Designing an antibody against an Lrp/AsnC family regulator

A lysine sits in a loop of the target, an Lrp/AsnC family transcriptional regulator from a Chloroflexota bacterium, offering a positive tip, a long hydrocarbon stem and an accessible backbone. Facing it is an antibody Fv, made of heavy chain (HC) and light chain (LC) variable domains. All structures and binding outcomes here are model predictions, not measurements.

Target sequence: MCWLEGVGRGRKVHMRAYVLVGTQGDARQVVQKIRALKGVKEADAVWGPSDVIALVEVDSWQELSDLVAGHMRAIAGVTSTDTRIVL

Starting antibody: VH: QVQLVQSGAEVKKPGASVKVSCKASGYTFTDYDIHWVRQAPGQGLEYMGWINPYNGNTNYAQKFQGRVTMTRDTSISTVYMEVRRLRSDDTAVYYCATEYDESHVWGQGTLVTVSS VL: DIVMTQSPSSLSASVGDRVTITCRASQNINKYLHWYQHEPGKAPKLLIYAATTLQGGVTSRFSGSGSGTDFTLTISTLQPEDFATYYCLQDLLKPWTFGGGTKVDIK

Backbone model:
């Protein structure tokens, strides 16, 4: 018998979000780097006000923050991110 | 229970191909990538590549480019890994692994023996 | 690719010893570092995930520390069943990359 407080508190939230990415330079090179990150399901270079749209799926808010703020923004050529969480 | 179940052991001759299956259960198959790793006798773990089961995209380690193909069938939650033009140094236990949870879940392994 | 540099490549130790194994990543991988034990004839066994979290069912003699680029696996009191090869793995950026492994042998 186990009384671990927080069993399930690792919370498999399974969050989906679209991340609208601004780039400088070649958006297709940025797309390849985004696609290689843990949690990125798709990423495409697009026409419009954003240069790349990524679909991400992560299991926690911390994981989302690490992915977008920590790693996507660190990619050379990324100038902005705008995260839209799916309801 | 999250589980990956692989197909059984195979014995092949040099020059043949082998196709190993990996069936996932206990989670949403398309949400997490499936990775393939092998270990030859007396060797370390060697990464082979991954498949994104959501869209079927693959990426193979350079050593295996041109010899390895990974596919998936979402209707039965299964990925396949095929190695062509087998050589004796392809003798190894082949593992699939999913990125489910922050930890990983591994298949039981499939021994592929390549001998004359 | 992210290069994982694991040390030592092998060590000899006695039952009861404290054993320390290190991995260094070529770039910041936050906590996306996992430690595996591998015994011949068995699938790799996850010991520690997310750098510091003990996997369920794993003895508390194992602990992990570090974040960013420098990571350590510690076995506090080596037992006979702990003689195996240990690998670190990063999964932040595909392709996954492993450290070279550390074989822990009986002295």
């Amino acid at each position: 018998m186990c009384w671990l407080e927080g069993v399930g508190r690792g919370r498999k939230v399974h969050m989906r979000a679209y991340v609208l990415v601004g780039t400088q330079g070649d958006a297709r090179q940025v797309v390849q780097k985004i696609r290689a990150l843990k949690g990125v399901k798709e990423a495409d270079a697009v026409w419009g006000p954003s240069d790349v749209i990524a679909l991400v799926e992560v299991d926690s808010w911390q994981e989302l923050s690490d992915l977008v703020a920590g790693h996507m923004r660190a990619i050379a050529g990324v100038t902005s991110t705008d995260t839209r969480i799916v309801l | 229970q999250v589980q990956l179940v692989q197909s059984g052991a195979e014995v092949k001759k040099p020059g043949a191909s082998v196709k190993v299956s990996c069936k996932a259960s206990g989670y949403t198959f398309t949400d997490y990538d499936i990775h393939w790793v092998r270990q030859a006798p007396g060797q370390g773990l060697e990464y082979m590549g991954w498949i994104n089961p959501y869209n079927g995209n693959t990426n193979y380690a350079q050593k295996f480019q041109g010899r390895v193909t990974m596919t998936r069938d979402t209707s039965i939650s299964t990925v396949y890994m095929e190695v062509r033009r087998l050589r004796s140094d392809d003798t190894a236990v082949y593992y699939c692994a999913t990125e489910y949870d922050e930890s990983h879940v591994w298949g039981q392994g499939t021994l592929v023996t390549v001998s004359s | 690719d992210i290069v994982m540099t694991q040390s030592p490549s092998s060590l000899s130790a006695s039952v009861g010893d404290r054993v320390t194994i290190t991995c260094r990543a070529s770039q910041n991988i936050n906590k996306y570092l996992h430690w595996y034990q591998h015994e011949p004839g068995k699938a790799p066994k996850l010991l520690i995930y997310a750098a510091t979290t003990l996997q369920g069912g794993v003895t508390s003699r194992f602990s992990g520390s570090g974040s960013g680029t420098d990571f350590t696996l510690t076995i506090s009191t080596l037992q006979p069943e702990d003689f195996a090869t240990y690998y670190c793995l990063q999964d932040l950026l595909k392709p996954w990359t492993f450290g070279g492994g550390t074989k822990v042998d009986i002295k």

Numbering runs sequentially along each chain, and antibody residues carry HC or LC. The lysine is target K38, which initially forms salt bridges with HC E99 and LC D91. Each mutant is compared with the baseline, the best design so far.

What happens with a swap of Y to G at position 32 of the LC, in CDR-L1? The mutant is predicted to bind worse. The tyrosine rests against target K38, whereas glycine has no side chain to offer, and the model cannot place the antibody reliably.

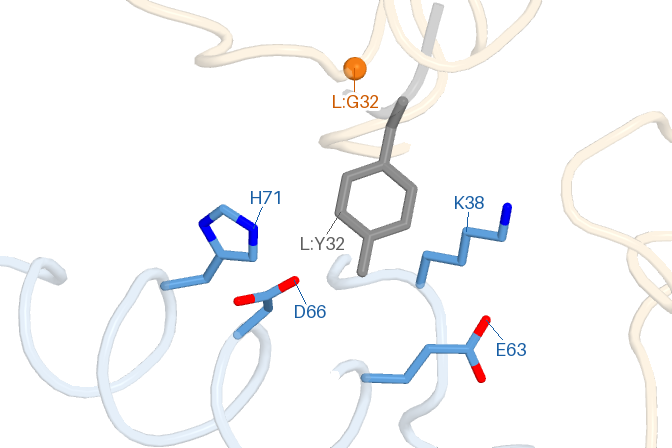
LC Y to G at position 32 near target K38, E63, D66 and H71, with the old side chain gray, the new one orange and target residues blue. Only one of the repeated predictions is pictured each time, with dashes for its possible hydrogen bonds; the discussion ignores those that don't recur across predictions.

How about Y to K at position 32 of the LC? The predicted effect is strongly negative, again with no dependable pose. Lysine has length but lacks a flat ring to lay against target K38, and it may also repel that residue.

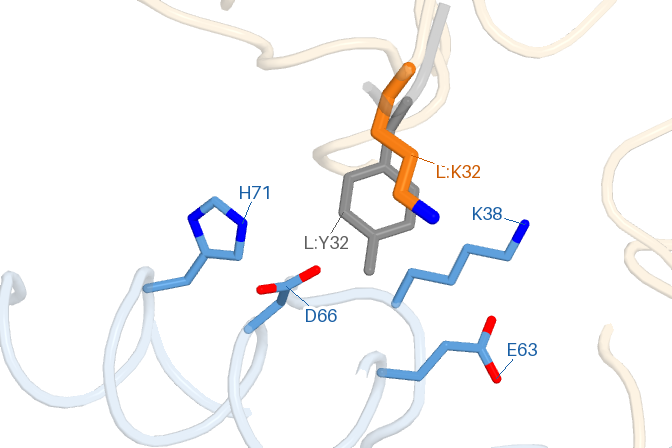
LC Y to K at position 32, with target K38, E63, D66 and H71.

What does L to D at position 92 of the LC, in CDR-L3, do? Predicted binding is worse. The leucine touches target H71 and makes a backbone hydrogen bond with target K38. Aspartate adds a hydrogen bond to H71 but gives up the backbone link. LC Y32 and LC D91 also stop packing against K38, a loosening that may outweigh new contacts elsewhere.

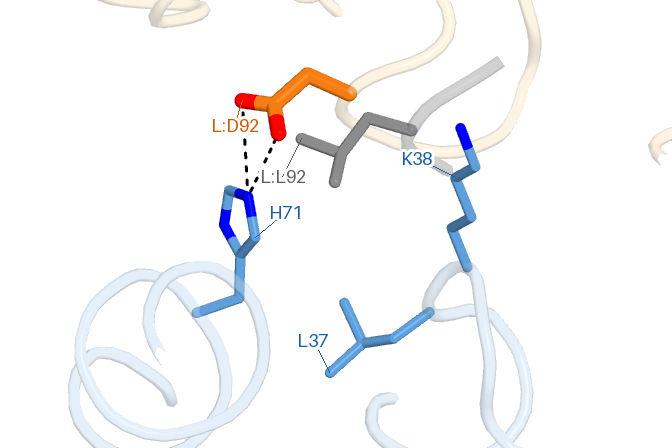
LC L to D at position 92, with target L37, K38 and H71.

And L to R at position 92 of the LC? This mutant is predicted to bind better and becomes the baseline. Arginine keeps both the backbone link to target K38 and the packing against target H71, while its side chain also hydrogen-bonds to the K38 backbone. That added tie probably helps, and LC N30 now touches target D66 too.

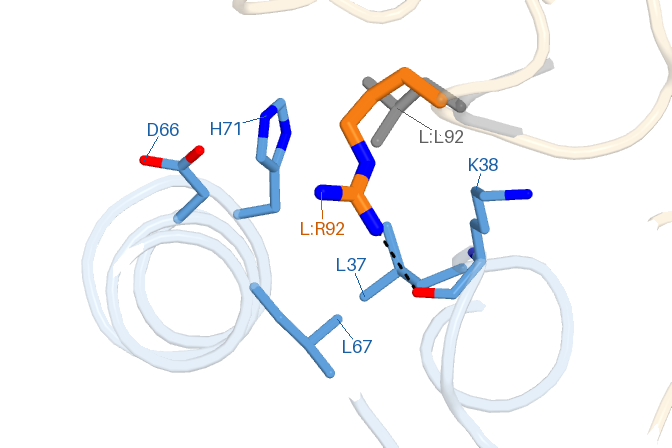
LC L to R at position 92, with target L37, K38, D66, L67 and H71.

Where does R to E at position 92 of the LC lead? To a large negative predicted effect, with no trustworthy pose. Glutamate cannot donate a hydrogen bond to the backbone of target K38 as arginine does, and its charge may sit poorly near target D66.

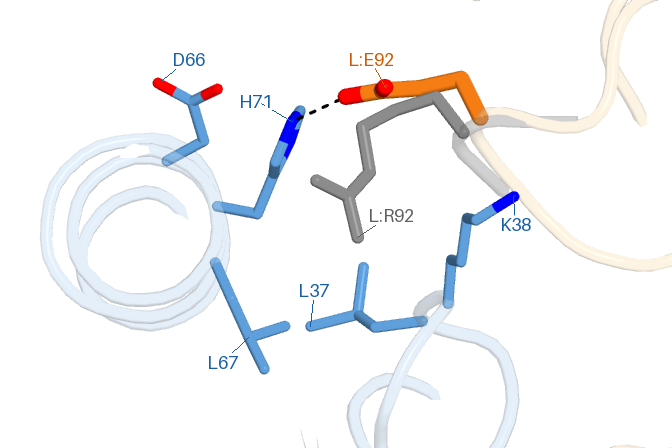
LC R to E at position 92, with target L37, K38, D66, L67 and H71.

What follows from Y to P at position 32 of the HC, in CDR-H1? The antibody is predicted to bind much better, and the swap joins the baseline. The tyrosine packs against target H14 and hydrogen-bonds to it, while proline makes no lasting contact. The contacts do not explain the gain, though proline might hold the loop in a useful shape.

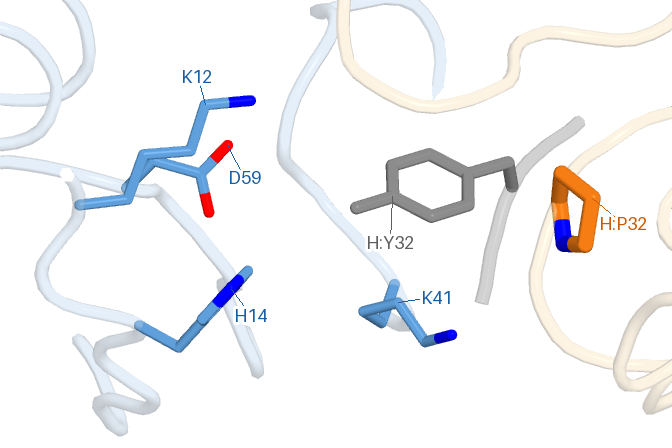
HC Y to P at position 32, with target K12, H14, K41 and D59.

Does D to E at position 101 of the HC, in CDR-H3, matter? Predicted binding is essentially unchanged, so the baseline stays. The aspartate forms a salt bridge with target K12, which the longer glutamate only grazes. New contacts from HC T30, HC N52 and HC Y54 to target K41 may compensate.

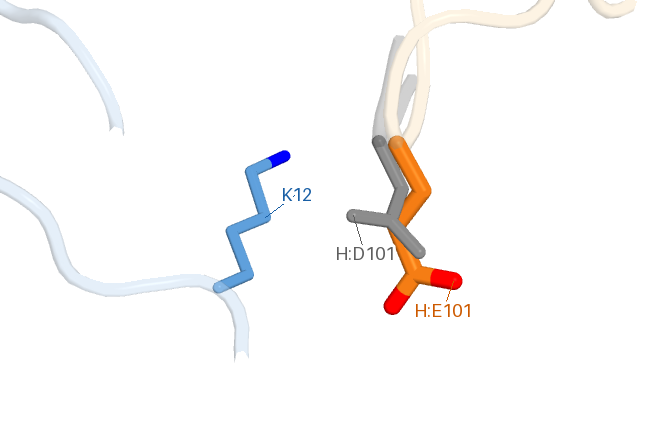
HC D to E at position 101, with target K12.

What if the LC takes N to Y at position 30 together with Y to D at position 32? The predicted effect is sharply negative. LC Y30 touches target D66 and H71 but lacks the asparagine's hydrogen bond to H71. LC D32 still packs against target K38 and adds a salt bridge, while HC E99 loses its own bridge to K38. The acids may be competing for the lysine, but neither swap can be blamed alone.

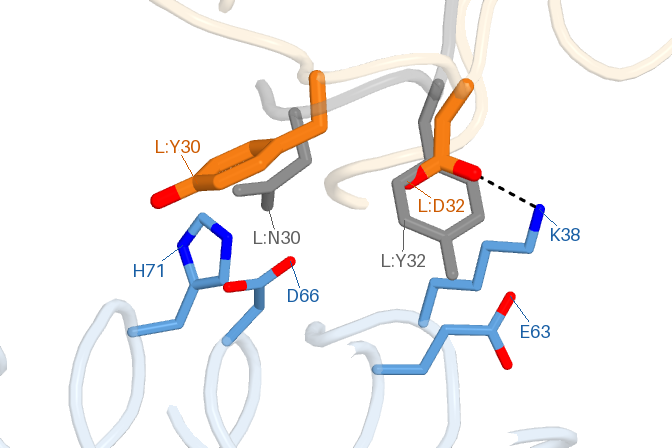
LC N to Y at position 30 and Y to D at position 32, with target K38, E63, D66 and H71.

How does the LC fare with Y to D at position 32 and R to L at position 92? It gives a mutant predicted to bind far worse. LC D32 trades packing for a salt bridge with target K38, and the bridge from HC E99 again disappears. Leucine drops arginine's side-chain hydrogen bond, and LC K31 loses a salt bridge with target E63. Both mutants carrying LC D32 suggest that a new charge pair can simply displace an old one.

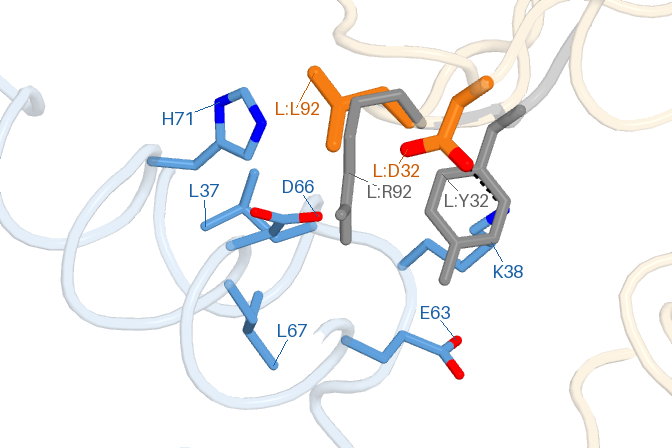
LC Y to D at position 32 and R to L at position 92, with target L37, K38, E63, D66, L67 and H71.

What about Y to Q at position 32 of the LC? The predicted effect is heavily negative, and the pose becomes uncertain. Glutamine is uncharged, so repulsion cannot account for every loss here. The likelier common cause is removal of the aromatic ring that lies against target K38.

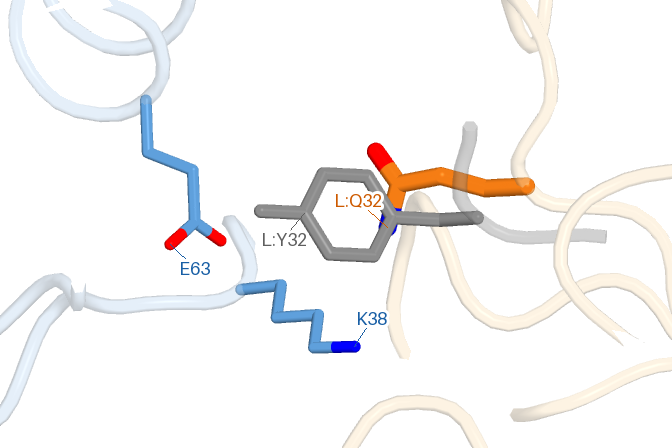
LC Y to Q at position 32, with target K38 and E63.

What comes of R to K at position 92 of the LC? Predicted binding is much worse, and no reliable pose emerges. Positive charge alone is apparently insufficient. Arginine's broad, flat end may suit packing against target H71 while reaching the K38 backbone, although that does not explain why leucine holds a pose and lysine does not.

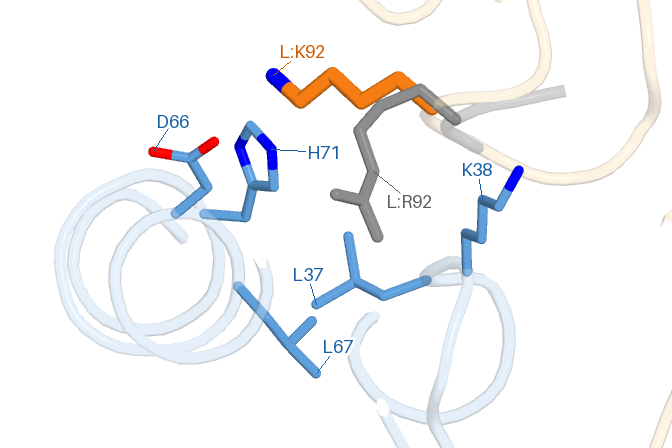
LC R to K at position 92, with target L37, K38, D66, L67 and H71.

What happens when E to A at position 99 of the HC accompanies R to F at position 92 of the LC? The predicted effect is strongly negative, with the antibody's placement in doubt. Alanine cannot form the glutamate's salt bridge with target K38, and phenylalanine cannot supply arginine's side-chain hydrogen bond to it. Either loss, or both, could be responsible.

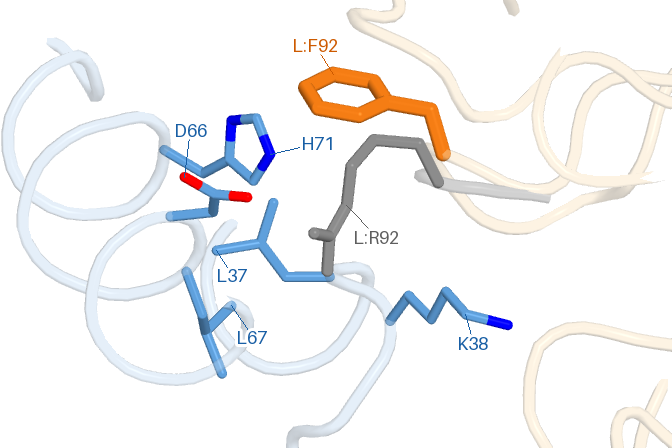
LC R to F at position 92, with target L37, K38, D66, L67 and H71.

How about E to D at position 102 of the HC, with L to E at position 93 of the LC? The pair is predicted to bind better, and both swaps enter the baseline. HC E102 lies close to the like charges of target D59 and E63. The shorter aspartate remains near D59 but clears E63 and forms a salt bridge with target K12. LC E93 keeps leucine's contact with target L37 but not A36, and HC T30 and HC N52 gain hydrogen bonds to target K41. Better charge matching is a plausible cause, though neither swap is tested alone.

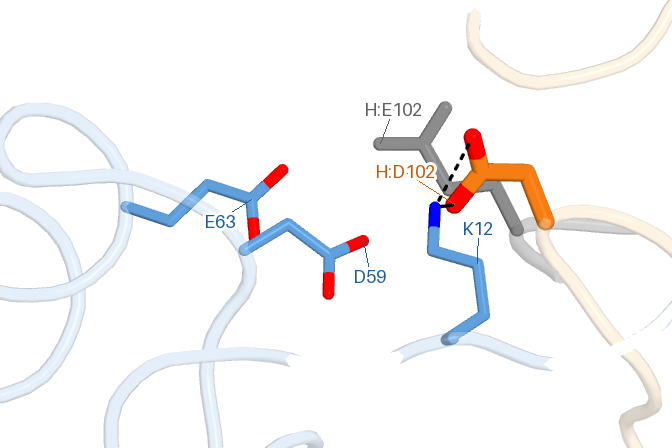
HC E to D at position 102, with target K12, D59 and E63.

What does K to F at position 94 of the LC bring? A large negative predicted effect, with no convincing pose. The lysine lies against target A36, and their backbones are hydrogen-bonded. Phenylalanine has the same backbone atoms, so its bulky ring or the lost charge may be disturbing the fit.

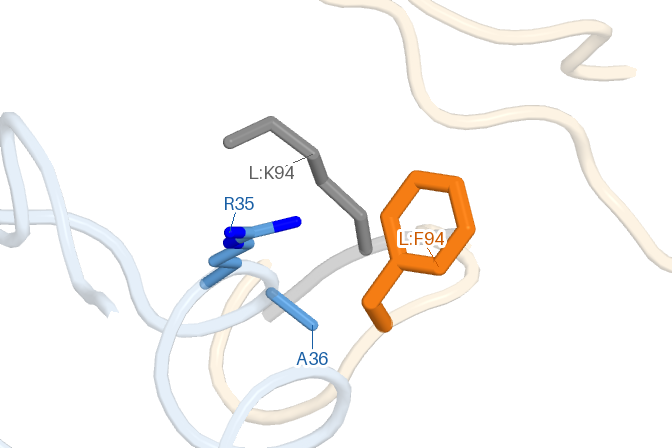
LC K to F at position 94, laid onto the earlier design's pose, with target R35 and A36.

What if the HC takes T to S at position 30 and D to E at position 101? The predicted effect is about neutral, and neither swap is kept. HC S30 lacks threonine's backbone hydrogen bond to target K41, and HC E101 again only brushes target K12. These contacts seem dispensable, perhaps because others nearby suffice.

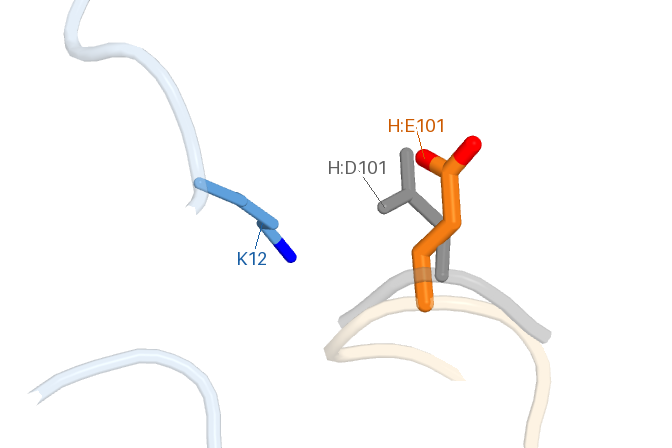
HC D to E at position 101, with target K12.

And Y to H at position 54 of the HC, in CDR-H2, with E to D at position 93 of the LC? This mutant is predicted to bind worse. Histidine replaces tyrosine's packing against target E42 with a hydrogen bond, and the shorter LC D93 largely loses touch with target L37. LC K94 gains a hydrogen bond to the target R35 backbone, while HC T30 loses its bond to target K41. Reduced packing may be the cost, but the swaps cannot be separated.

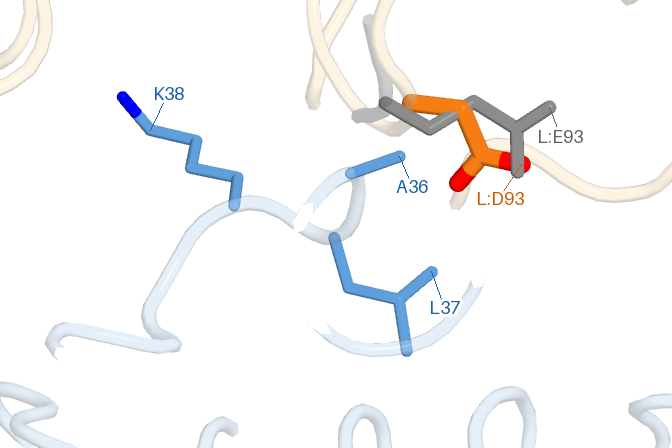
LC E to D at position 93, with target A36, L37 and K38.

The best design carries HC P32, HC D102, LC R92 and LC E93. It has a confidently modelled interface and is predicted to bind far better than the starting antibody.

Final antibody: VH: QVQLVQSGAEVKKPGASVKVSCKASGYTFTDPDIHWVRQAPGQGLEYMGWINPYNGNTNYAQKFQGRVTMTRDTSISTVYMEVRRLRSDDTAVYYCATEYDDSHVWGQGTLVTVSS VL: DIVMTQSPSSLSASVGDRVTITCRASQNINKYLHWYQHEPGKAPKLLIYAATTLQGGVTSRFSGSGSGTDFTLTISTLQPEDFATYYCLQDREKPWTFGGGTKVDIK

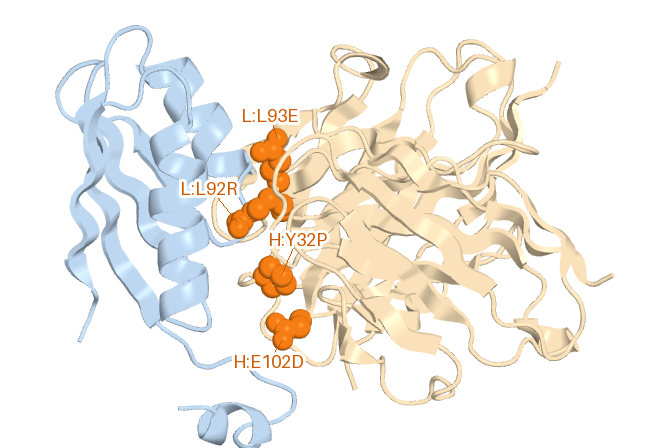
The final complex, with the target pale blue, the antibody pale orange and side chains that differ from the start as orange spheres.

The predictions favor a close grip on target A36, L37 and K38. Around K38, they favor an aromatic tyrosine at LC 32 and an arginine at LC 92 that bonds to its backbone and packs against target H71, with LC D91 supplying a salt bridge. Lysine at LC 94 suits A36, and a side chain long enough to reach L37 appears useful at LC 93. On the HC, they favor proline at position 32, for reasons the contacts leave open, and tentatively a short acid at position 102 facing target K12. HC 101 accepts either acid.

The predictions argue against removing the ring at LC 32, putting an acid or lysine at LC 92, or placing phenylalanine at LC 94. They also caution against adding a salt bridge or hydrogen bond at the expense of existing contacts around target K38.